# Side-chain edits in a minibinder against a Desulfosporinus BCR family protein

The target, a BCR family protein from Desulfosporosinus or one domain of it: MTNSTPYSESKDDIVRRLKKIEGQVKGIQRMVESDKYCVDVLIQVAAVRAALNRVGTIVFEHHSRGCMRNAVENNNQEAAIEELIGVLAKFIK

The starting design, a 63-residue minibinder: MKLTLEHYYEAAKVAVEAGYSKAEAIAYLYELNIEYDDDDDEDLEEVFDDINDAAYAVYDEER

This is the structural model for those sequences.
């Protein structure tokens, strides 16, 4: 089975988000190097954590769609559901 | 569309009226940039500065 269906919009979105998060983290680095107040640094860290959580949610959605498509082809939907629940539980810890 | 400092400033005003903390507002402004600003050549250092300038201007006006 080939994975020829384009998923470019979701992949491109994930890469674009990660690029912007990299810029955000470099901004935090500059703040620390210039001795900005720790509370201001923590505010930025909280914002980065929110952005990364969003990326993780998008990745999980993409993985889930692929996992279910494969499970239907192999008639093992219950095993796939258990795997997805396990993955999600580890992510939201 | 390229988001400008004015766009971030107006969004920060909405966040403060909605009761968001400064951290929540900054996260919101970054989400706007991520979802609506599709400029391939944007300067991410400038985005960082603009978002923070806007958020701090709105949230620190009372000081």
């Amino acid at each position: 089975m080939t994975n020829s269906t384009p998923y470019s919009e979701s992949k491109d979105d994930i890469v674009r988000r990660l690029k912007k998060i990299e810029g955000q983290v470099k901004g935090i680095q500059r703040m620390v190097e210039s001795d900005k107040y720790c509370v201001d640094v923590l505010i930025q860290v909280a914002a980065v954590r929110a952005a990364l959580n969003r990326v993780g949610t998008i990745v999980f959605e993409h993985h889930s769609r692929g996992c279910m498509r494969n499970a239907v082809e192999n008639n093992n939907q219950e095993a796939a559901i258990e795997e997805l629940i396990g993955v999600l539980a580890k992510f939201i810890k | 569309m390229k988001l400008t400092l004015e766009h971030y400033y107006e969004a920060a005003k909405v966040a403060v009226e909605a009761g968001y903390s400064k951290a929540e507002a900054i996260a919101y402004l970054y989400e706007l940039n991520i979802e609506y600003d599709d400029d391939d050549d944007e300067d991410l250092e400038e985005v960082f500065d603009d978002i923070n300038d806007a958020a701090y201007a709105v949230y620190d006006e009372e000081r």

The site is helical and rich in positive charge, supplied by target Arg16, Arg17, Lys19, Lys20, Arg30 and Arg54. Target Gly23 and Gly27, lacking side chains, leave room for a partner to approach closely. Met31, Ile43 and Ala47 add nonpolar surface, while Gln24, Asp40 and Gln44 offer polar groups. The binder meets this site with its second and third helices and the acidic loop between them.

All structures here are computed, and every verdict on binding comes from a prediction about the interface rather than a measurement. Each mutant is made from, and compared with, the best design so far, called the template.

## Asn33Arg

The Asn33Arg mutant is expected to be a weaker binder. Asn33, in the binder's second helix, lies against target Lys20 and hydrogen-bonds to it. With arginine, the binder cannot be placed reliably on the target. A longer, positive side chain probably makes a poor neighbor for that lysine, and Asn33 stays.

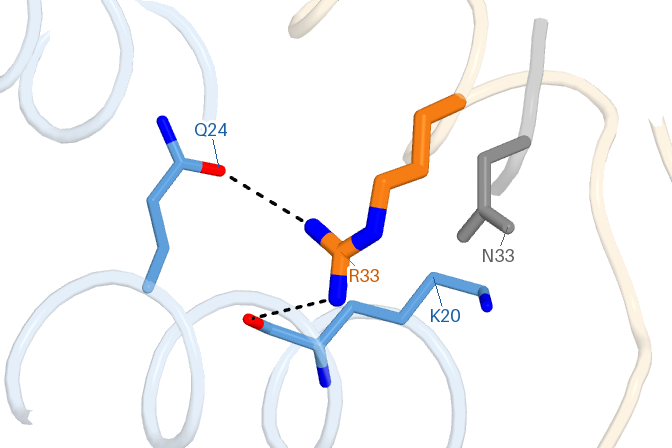
Asn33Arg beside target Lys20 and Gln24, with the old side chain in gray, the new one in orange and target residues in blue. Throughout, dashed lines are the polar contacts of just the one model drawn; some don't hold up in repeat predictions, and the text doesn't count them.

## Glu42Arg/Tyr56Phe

The calculation disfavors Glu42Arg/Tyr56Phe. In the template, loop residue Glu42 forms a salt bridge with target Lys20, and Tyr56 in the third helix touches and hydrogen-bonds to target Asp40. The mutant has no dependable bound arrangement. Reversing the charge beside Lys20 is a plausible cause, but its effect cannot be separated here from loss of the tyrosine hydroxyl. The template is unchanged.

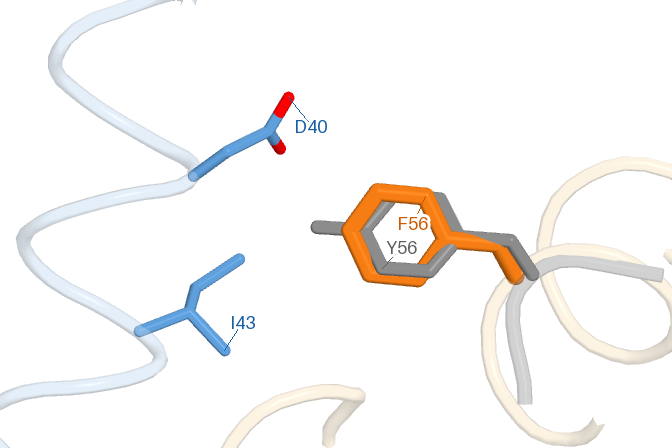
Tyr56Phe with target Asp40 and Ile43.

## Glu35Lys/Tyr56Phe

Glu35Lys/Tyr56Phe is expected to be a stronger binder and becomes the template. In the second helix, Glu35 gives up salt bridges with target Arg17 and Arg54, and the lysine finds no lasting partner. Phe56 still rests on target Asp40, without the hydrogen bond.

Elsewhere, binder Lys22 gains contact with target Ile43, binder Ala27 eases away from target Ala47, and binder Asn33 and Asp37 lose backbone hydrogen bonds to target Lys20. These changes, mostly losses, do not explain the gain, but they show that a modelled salt bridge can be dispensable.

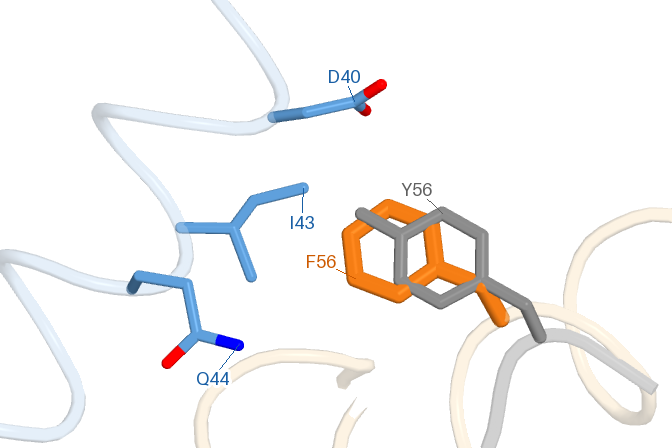
Tyr56Phe among target Asp40, Ile43 and Gln44.

## Ile34Leu

Ile34Leu leaves predicted binding about the same. At this second-helix position, both isomers lie against target Arg17 and Lys20 and make a backbone hydrogen bond to Arg16. Leucine adds packing against Arg16, and binder Leu44 picks up target Gly23. The extra contact brings no clear benefit, so the template keeps isoleucine.

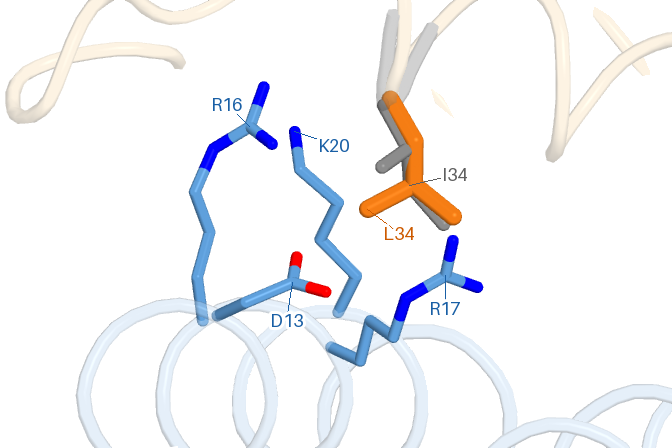
Ile34Leu with target Asp13, Arg16, Arg17 and Lys20.

## Lys22Tyr/Phe48Asn

Lys22Tyr/Phe48Asn is strongly disfavored by the calculation and is dropped. Template Lys22, in the second helix, touches target Ile43. Phe48, in the third, covers target Gly27 and reaches Gln24, Met31 and Gln44. A flat ring suits the open surface over a glycine, which a small, polar asparagine would cover poorly. This may account for the loss, although the mutant's placement is uncertain and Tyr22 could contribute.

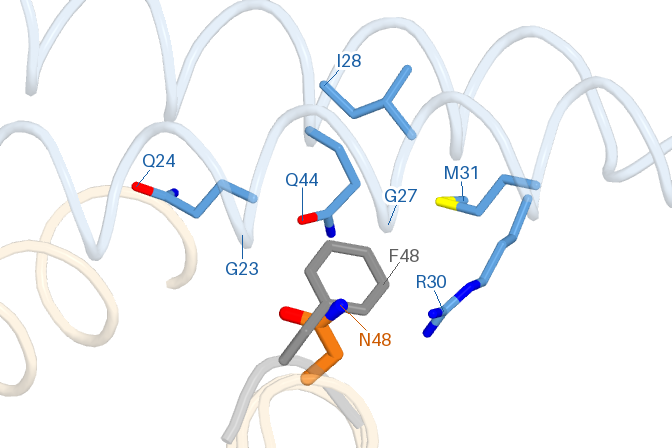
Phe48Asn facing target Gln24, Gly27, Met31, Gln44 and their neighbors.

## Ile34Asp/Phe48Tyr

A much weaker binder is expected from Ile34Asp/Phe48Tyr, and the template stands. No trustworthy complex emerges, so any explanation rests on the old contacts. Aspartate removes the hydrocarbon that Ile34 lays against target Arg17 and Lys20. Tyrosine preserves the ring at binder position 48 but adds a hydroxyl, which may lack room or a partner near target Gly27 and Met31. Either edit could be responsible.

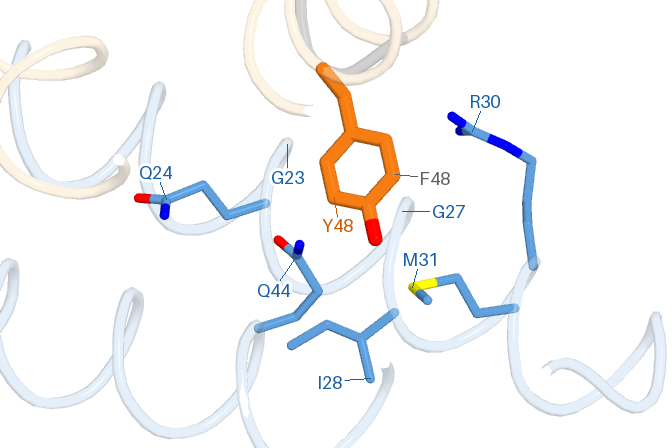
Phe48Tyr and the target surface around Gln24, Gly27, Met31 and Gln44.

## Lys22Arg/Glu31Tyr/Glu42Asp

The calculation heavily disfavors Lys22Arg/Glu31Tyr/Glu42Asp, and none of the edits is kept. In the template, Lys22 meets target Ile43, second-helix Glu31 pairs with target Arg17 and Arg54, and Glu42 pairs with target Lys20. Tyrosine removes one negative charge, and aspartate shortens the reach of another. Poorer charge pairing is a reasonable inference, though the mutant's own contacts are unresolved.

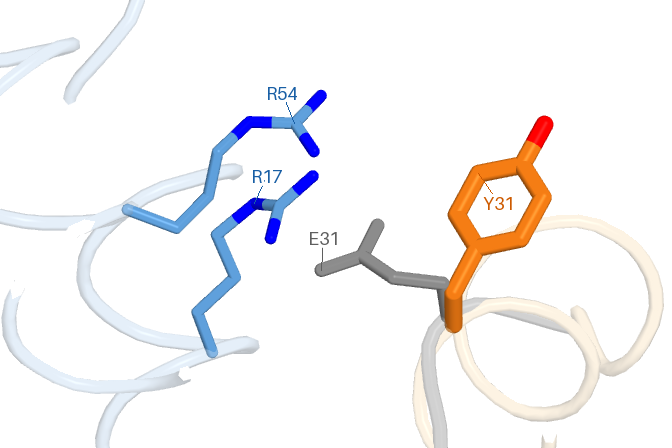
Glu31Tyr near target Arg17 and Arg54, with the mutant laid onto the template's pose.

## His7Asp/Asp40Pro

With His7Asp/Asp40Pro, predicted binding is essentially unchanged. Binder positions 7, in the first helix, and 40, in the loop, have no persistent contact with the target before or after. Binder Leu44 gains contact with target Gly23, again without evident benefit. The loop appears to tolerate a rigid proline, but the edits are not carried forward.

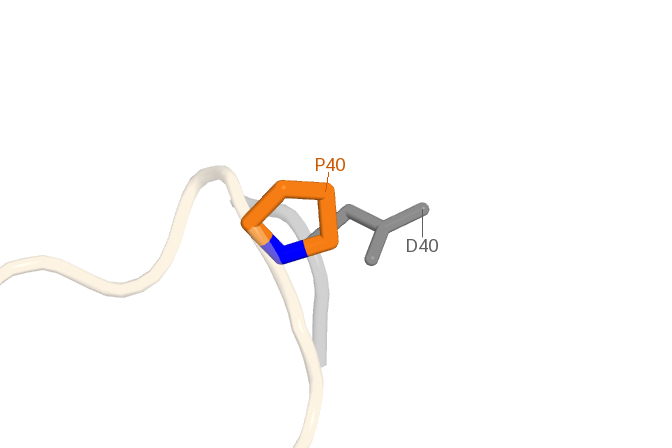
Asp40Pro in the binder, with no target residue close enough to draw.

## Asn52Thr

Asn52Thr is favored by the calculation and enters the template. Both residues hydrogen-bond from the third helix to target Gln44, so the contacts alone do not explain the improvement. Threonine has fewer rotatable bonds and may present its polar group at a smaller cost in flexibility.

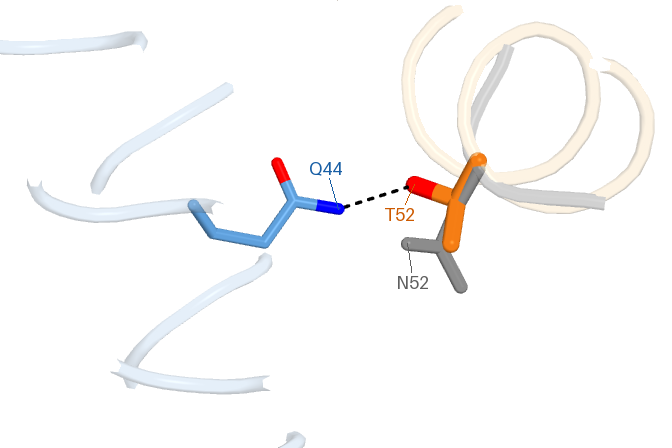
Asn52Thr beside target Gln44.

## Glu31Trp/Leu44Met/Phe48Tyr

Glu31Trp/Leu44Met/Phe48Tyr is expected to be a far weaker binder and is set aside. The edits alter the binder's Glu31 salt bridge to target Arg17, its Leu44 contact with target Gly23, and its ring over target Gly27. The resulting complex is too uncertain to interpret. Both an aromatic residue at 31 and tyrosine at 48 have now recurred in large losses, which casts suspicion on each without isolating either.

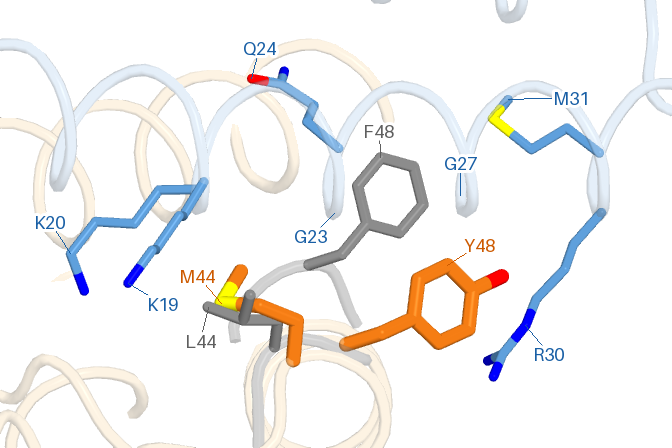
Phe48Tyr and Leu44Met along the target stretch that includes Lys20, Gly23, Gly27 and Met31.

## Tyr30Glu

The single edit Tyr30Glu is sharply disfavored by the calculation. Tyr30, in the second helix, rests against target Lys20 and Gln24, whereas the glutamate mutant finds no convincing position. An acid might seem a natural partner for the lysine, but the result suggests that the ring's broad packing surface matters more here. Tyr30 is retained.

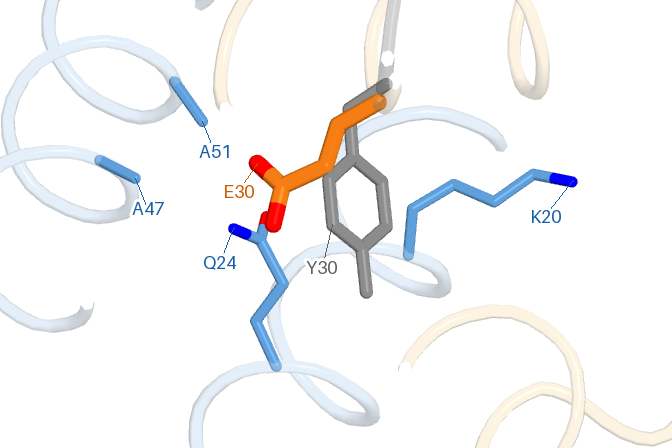
Tyr30Glu near target Lys20, Gln24, Ala47 and Ala51, with the mutant superposed on the template's pose.

## Ala18Lys/Ile34Leu/Leu44Asp

A stronger binder is expected from Ala18Lys/Ile34Leu/Leu44Asp, and all three edits are adopted. In the third helix, Asp44 trades leucine's contact with target Gly23 for a salt bridge to Lys20. Leu34 keeps the contacts with target Arg17 and Lys20 and, relative to this template, adds packing and a backbone hydrogen bond to Arg16. First-helix position 18 stays unengaged. Binder Phe56 gains target Ile43, while binder Asn33 loses its packing against Lys20.

Since Ile34Leu alone is neutral in an earlier template, the new salt bridge is an attractive explanation, though it is not tested by itself.

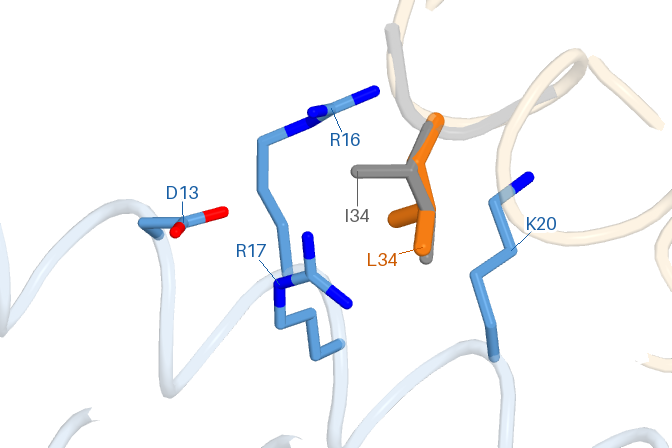
Ile34Leu alongside target Asp13, Arg16, Arg17 and Lys20.

## Glu42Asp/Phe48Asp

Glu42Asp/Phe48Asp is expected to be a much weaker binder, so the template is kept. One edit shortens the acid that reaches target Lys20. The other puts a small, charged group in place of the ring lying among target Gln24, Gly27, Met31 and Gln44. The mutant cannot be positioned with confidence. Lost packing and the cost of burying a carboxylate would fit the other losses involving Phe48, although Asp42 may share the blame.

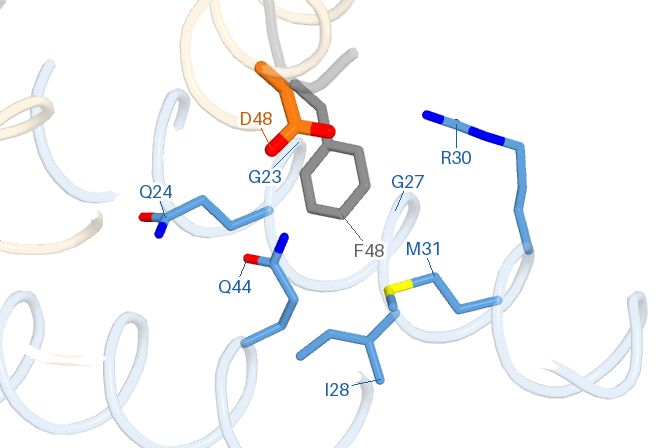
Phe48Asp opposite target Gln24, Gly27, Met31, Gln44 and nearby residues.

## Ala27Ser/Leu32Val

The calculation favors Ala27Ser/Leu32Val, which becomes the template. Both edits lie in the second helix. Serine, like alanine, only grazes target Ala47 and Ala50, and neither residue at 32 holds a contact with the target. Binder Asp44 gains packing against target Lys20, while binder Ala23 and Glu45 lose theirs against target Ile43 and Arg30, respectively. The helices may settle differently, but the contacts offer no clear reason for the gain.

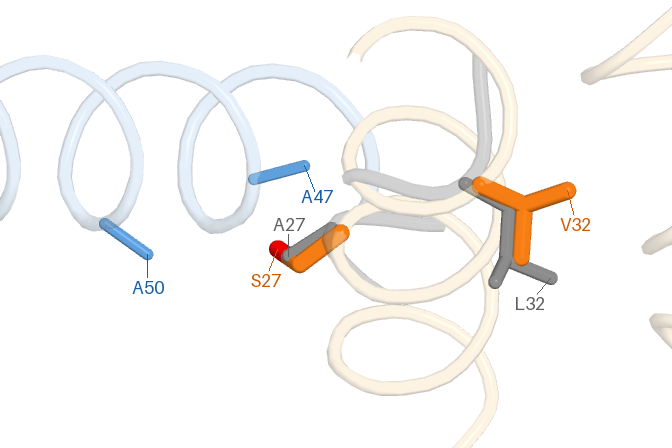
Ala27Ser and Leu32Val with target Ala47 and Ala50.

## Glu6Ala/Glu17Ala

Glu6Ala/Glu17Ala is neither favored nor disfavored by the calculation. These positions in the binder's first helix do not engage the target as either glutamate or alanine. Acids away from the interface seem to matter little here, even against a basic site. The template remains as it is.

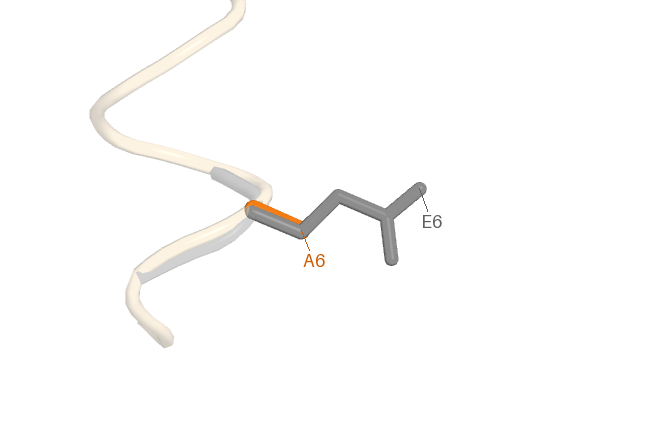
Glu6Ala, with no target residue near enough to show.

## Ser21Asn/Glu42Ile

Ser21Asn/Glu42Ile is expected to be a weaker binder and is discarded. Binder loop position 21 has no stable target partner in either form. Isoleucine at 42 abolishes the salt bridge with target Lys20 and supplies nothing in return, making it the likelier cause.

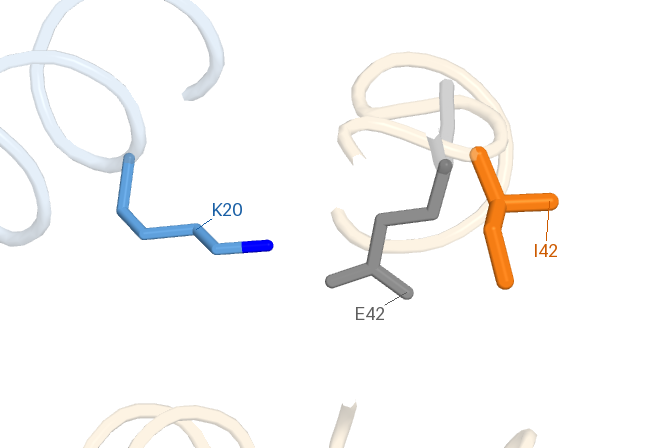
Glu42Ile beside target Lys20.

## Asp50Leu/Asp53Glu

The prediction hardly moves for Asp50Leu/Asp53Glu, and the edits are not adopted. Although both positions belong to the binder's third helix, neither makes sustained contact with the target before or after. Even a binding helix can evidently accept changes outside its contact face.

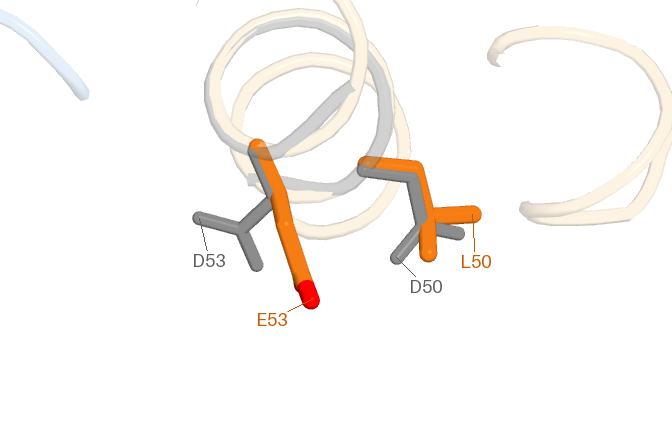
Asp50Leu and Asp53Glu, with no target residue within drawing range.

## Lys22Ile/Asp38Glu

Lys22Ile/Asp38Glu is disfavored by the calculation, leaving the template in place. Isoleucine touches target Ile43 as lysine does, and neither acid at loop position 38 engages the target. Binder Glu45 regains packing against target Arg30, while binder Asp44 loses packing against target Lys20. This partly reverses the shifts seen with Ala27Ser/Leu32Val, but does not reveal which edit is costly.

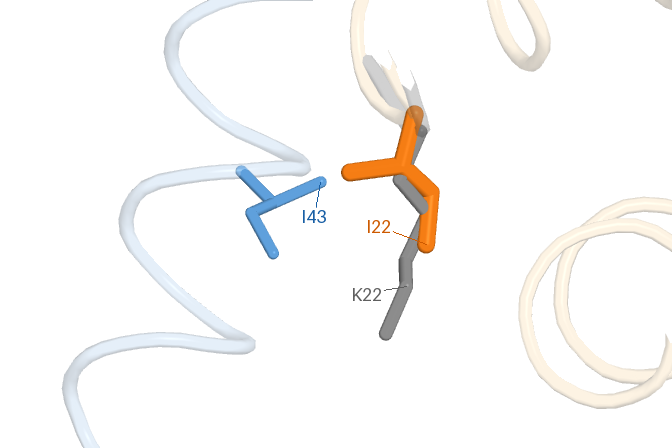
Lys22Ile beside target Ile43.

## The resulting design

The best design overall: MKLTLEHYYEAAKVAVEKGYSKAEAISYLYEVNLKYDDDDDEDDEEVFDDITDAAFAVYDEER

It carries Ala18Lys/Ala27Ser/Leu32Val/Ile34Leu/Glu35Lys/Leu44Asp/Asn52Thr/Tyr56Phe. Its interface is modelled with confidence, and it is expected to be a far stronger binder than the starting design.

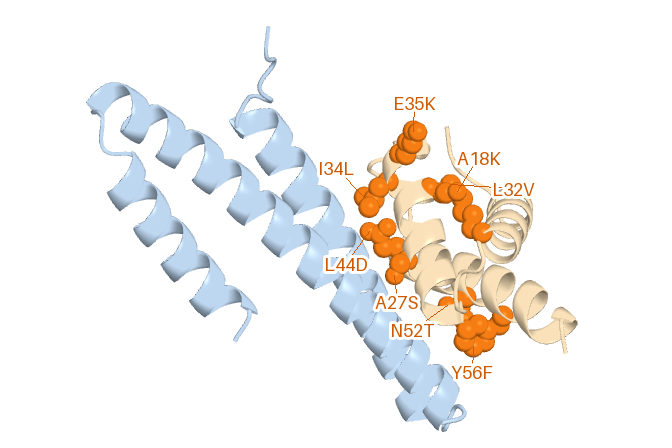
The whole final complex, with the target pale blue, the binder pale orange and side chains that differ from the start as orange spheres.

## What the target asks of a binder

The predictions favor aromatic packing flanked by well-placed acids. Binder Tyr30 lies against target Lys20 and Gln24, and binder Phe48 covers target Gln24, Gly27, Ile28, Met31 and Gln44. Among the binder's acids, Glu31 pairs with target Arg17, Glu42 and Asp44 with target Lys20, and Glu45 and Asp49 with target Arg30, though these last two acids are never varied.

Around this core, the favored binder has neutral hydrogen-bonding groups, Asn33 for target Lys20 and Thr52 for target Gln44. Leucine or isoleucine at 34 lies along the target's basic side chains, while binder Lys22 and Phe56 touch target Ile43 and Asp40.

The predictions argue directly against arginine at binder position 33 and glutamate at 30. They also disfavor every mutant that replaces Lys22, Glu31, Glu42 or Phe48, even conservatively, although that evidence comes from combined edits. Despite the target's positive charge, they favor keeping the central rings intact and placing acids where these can reach a specific lysine or arginine.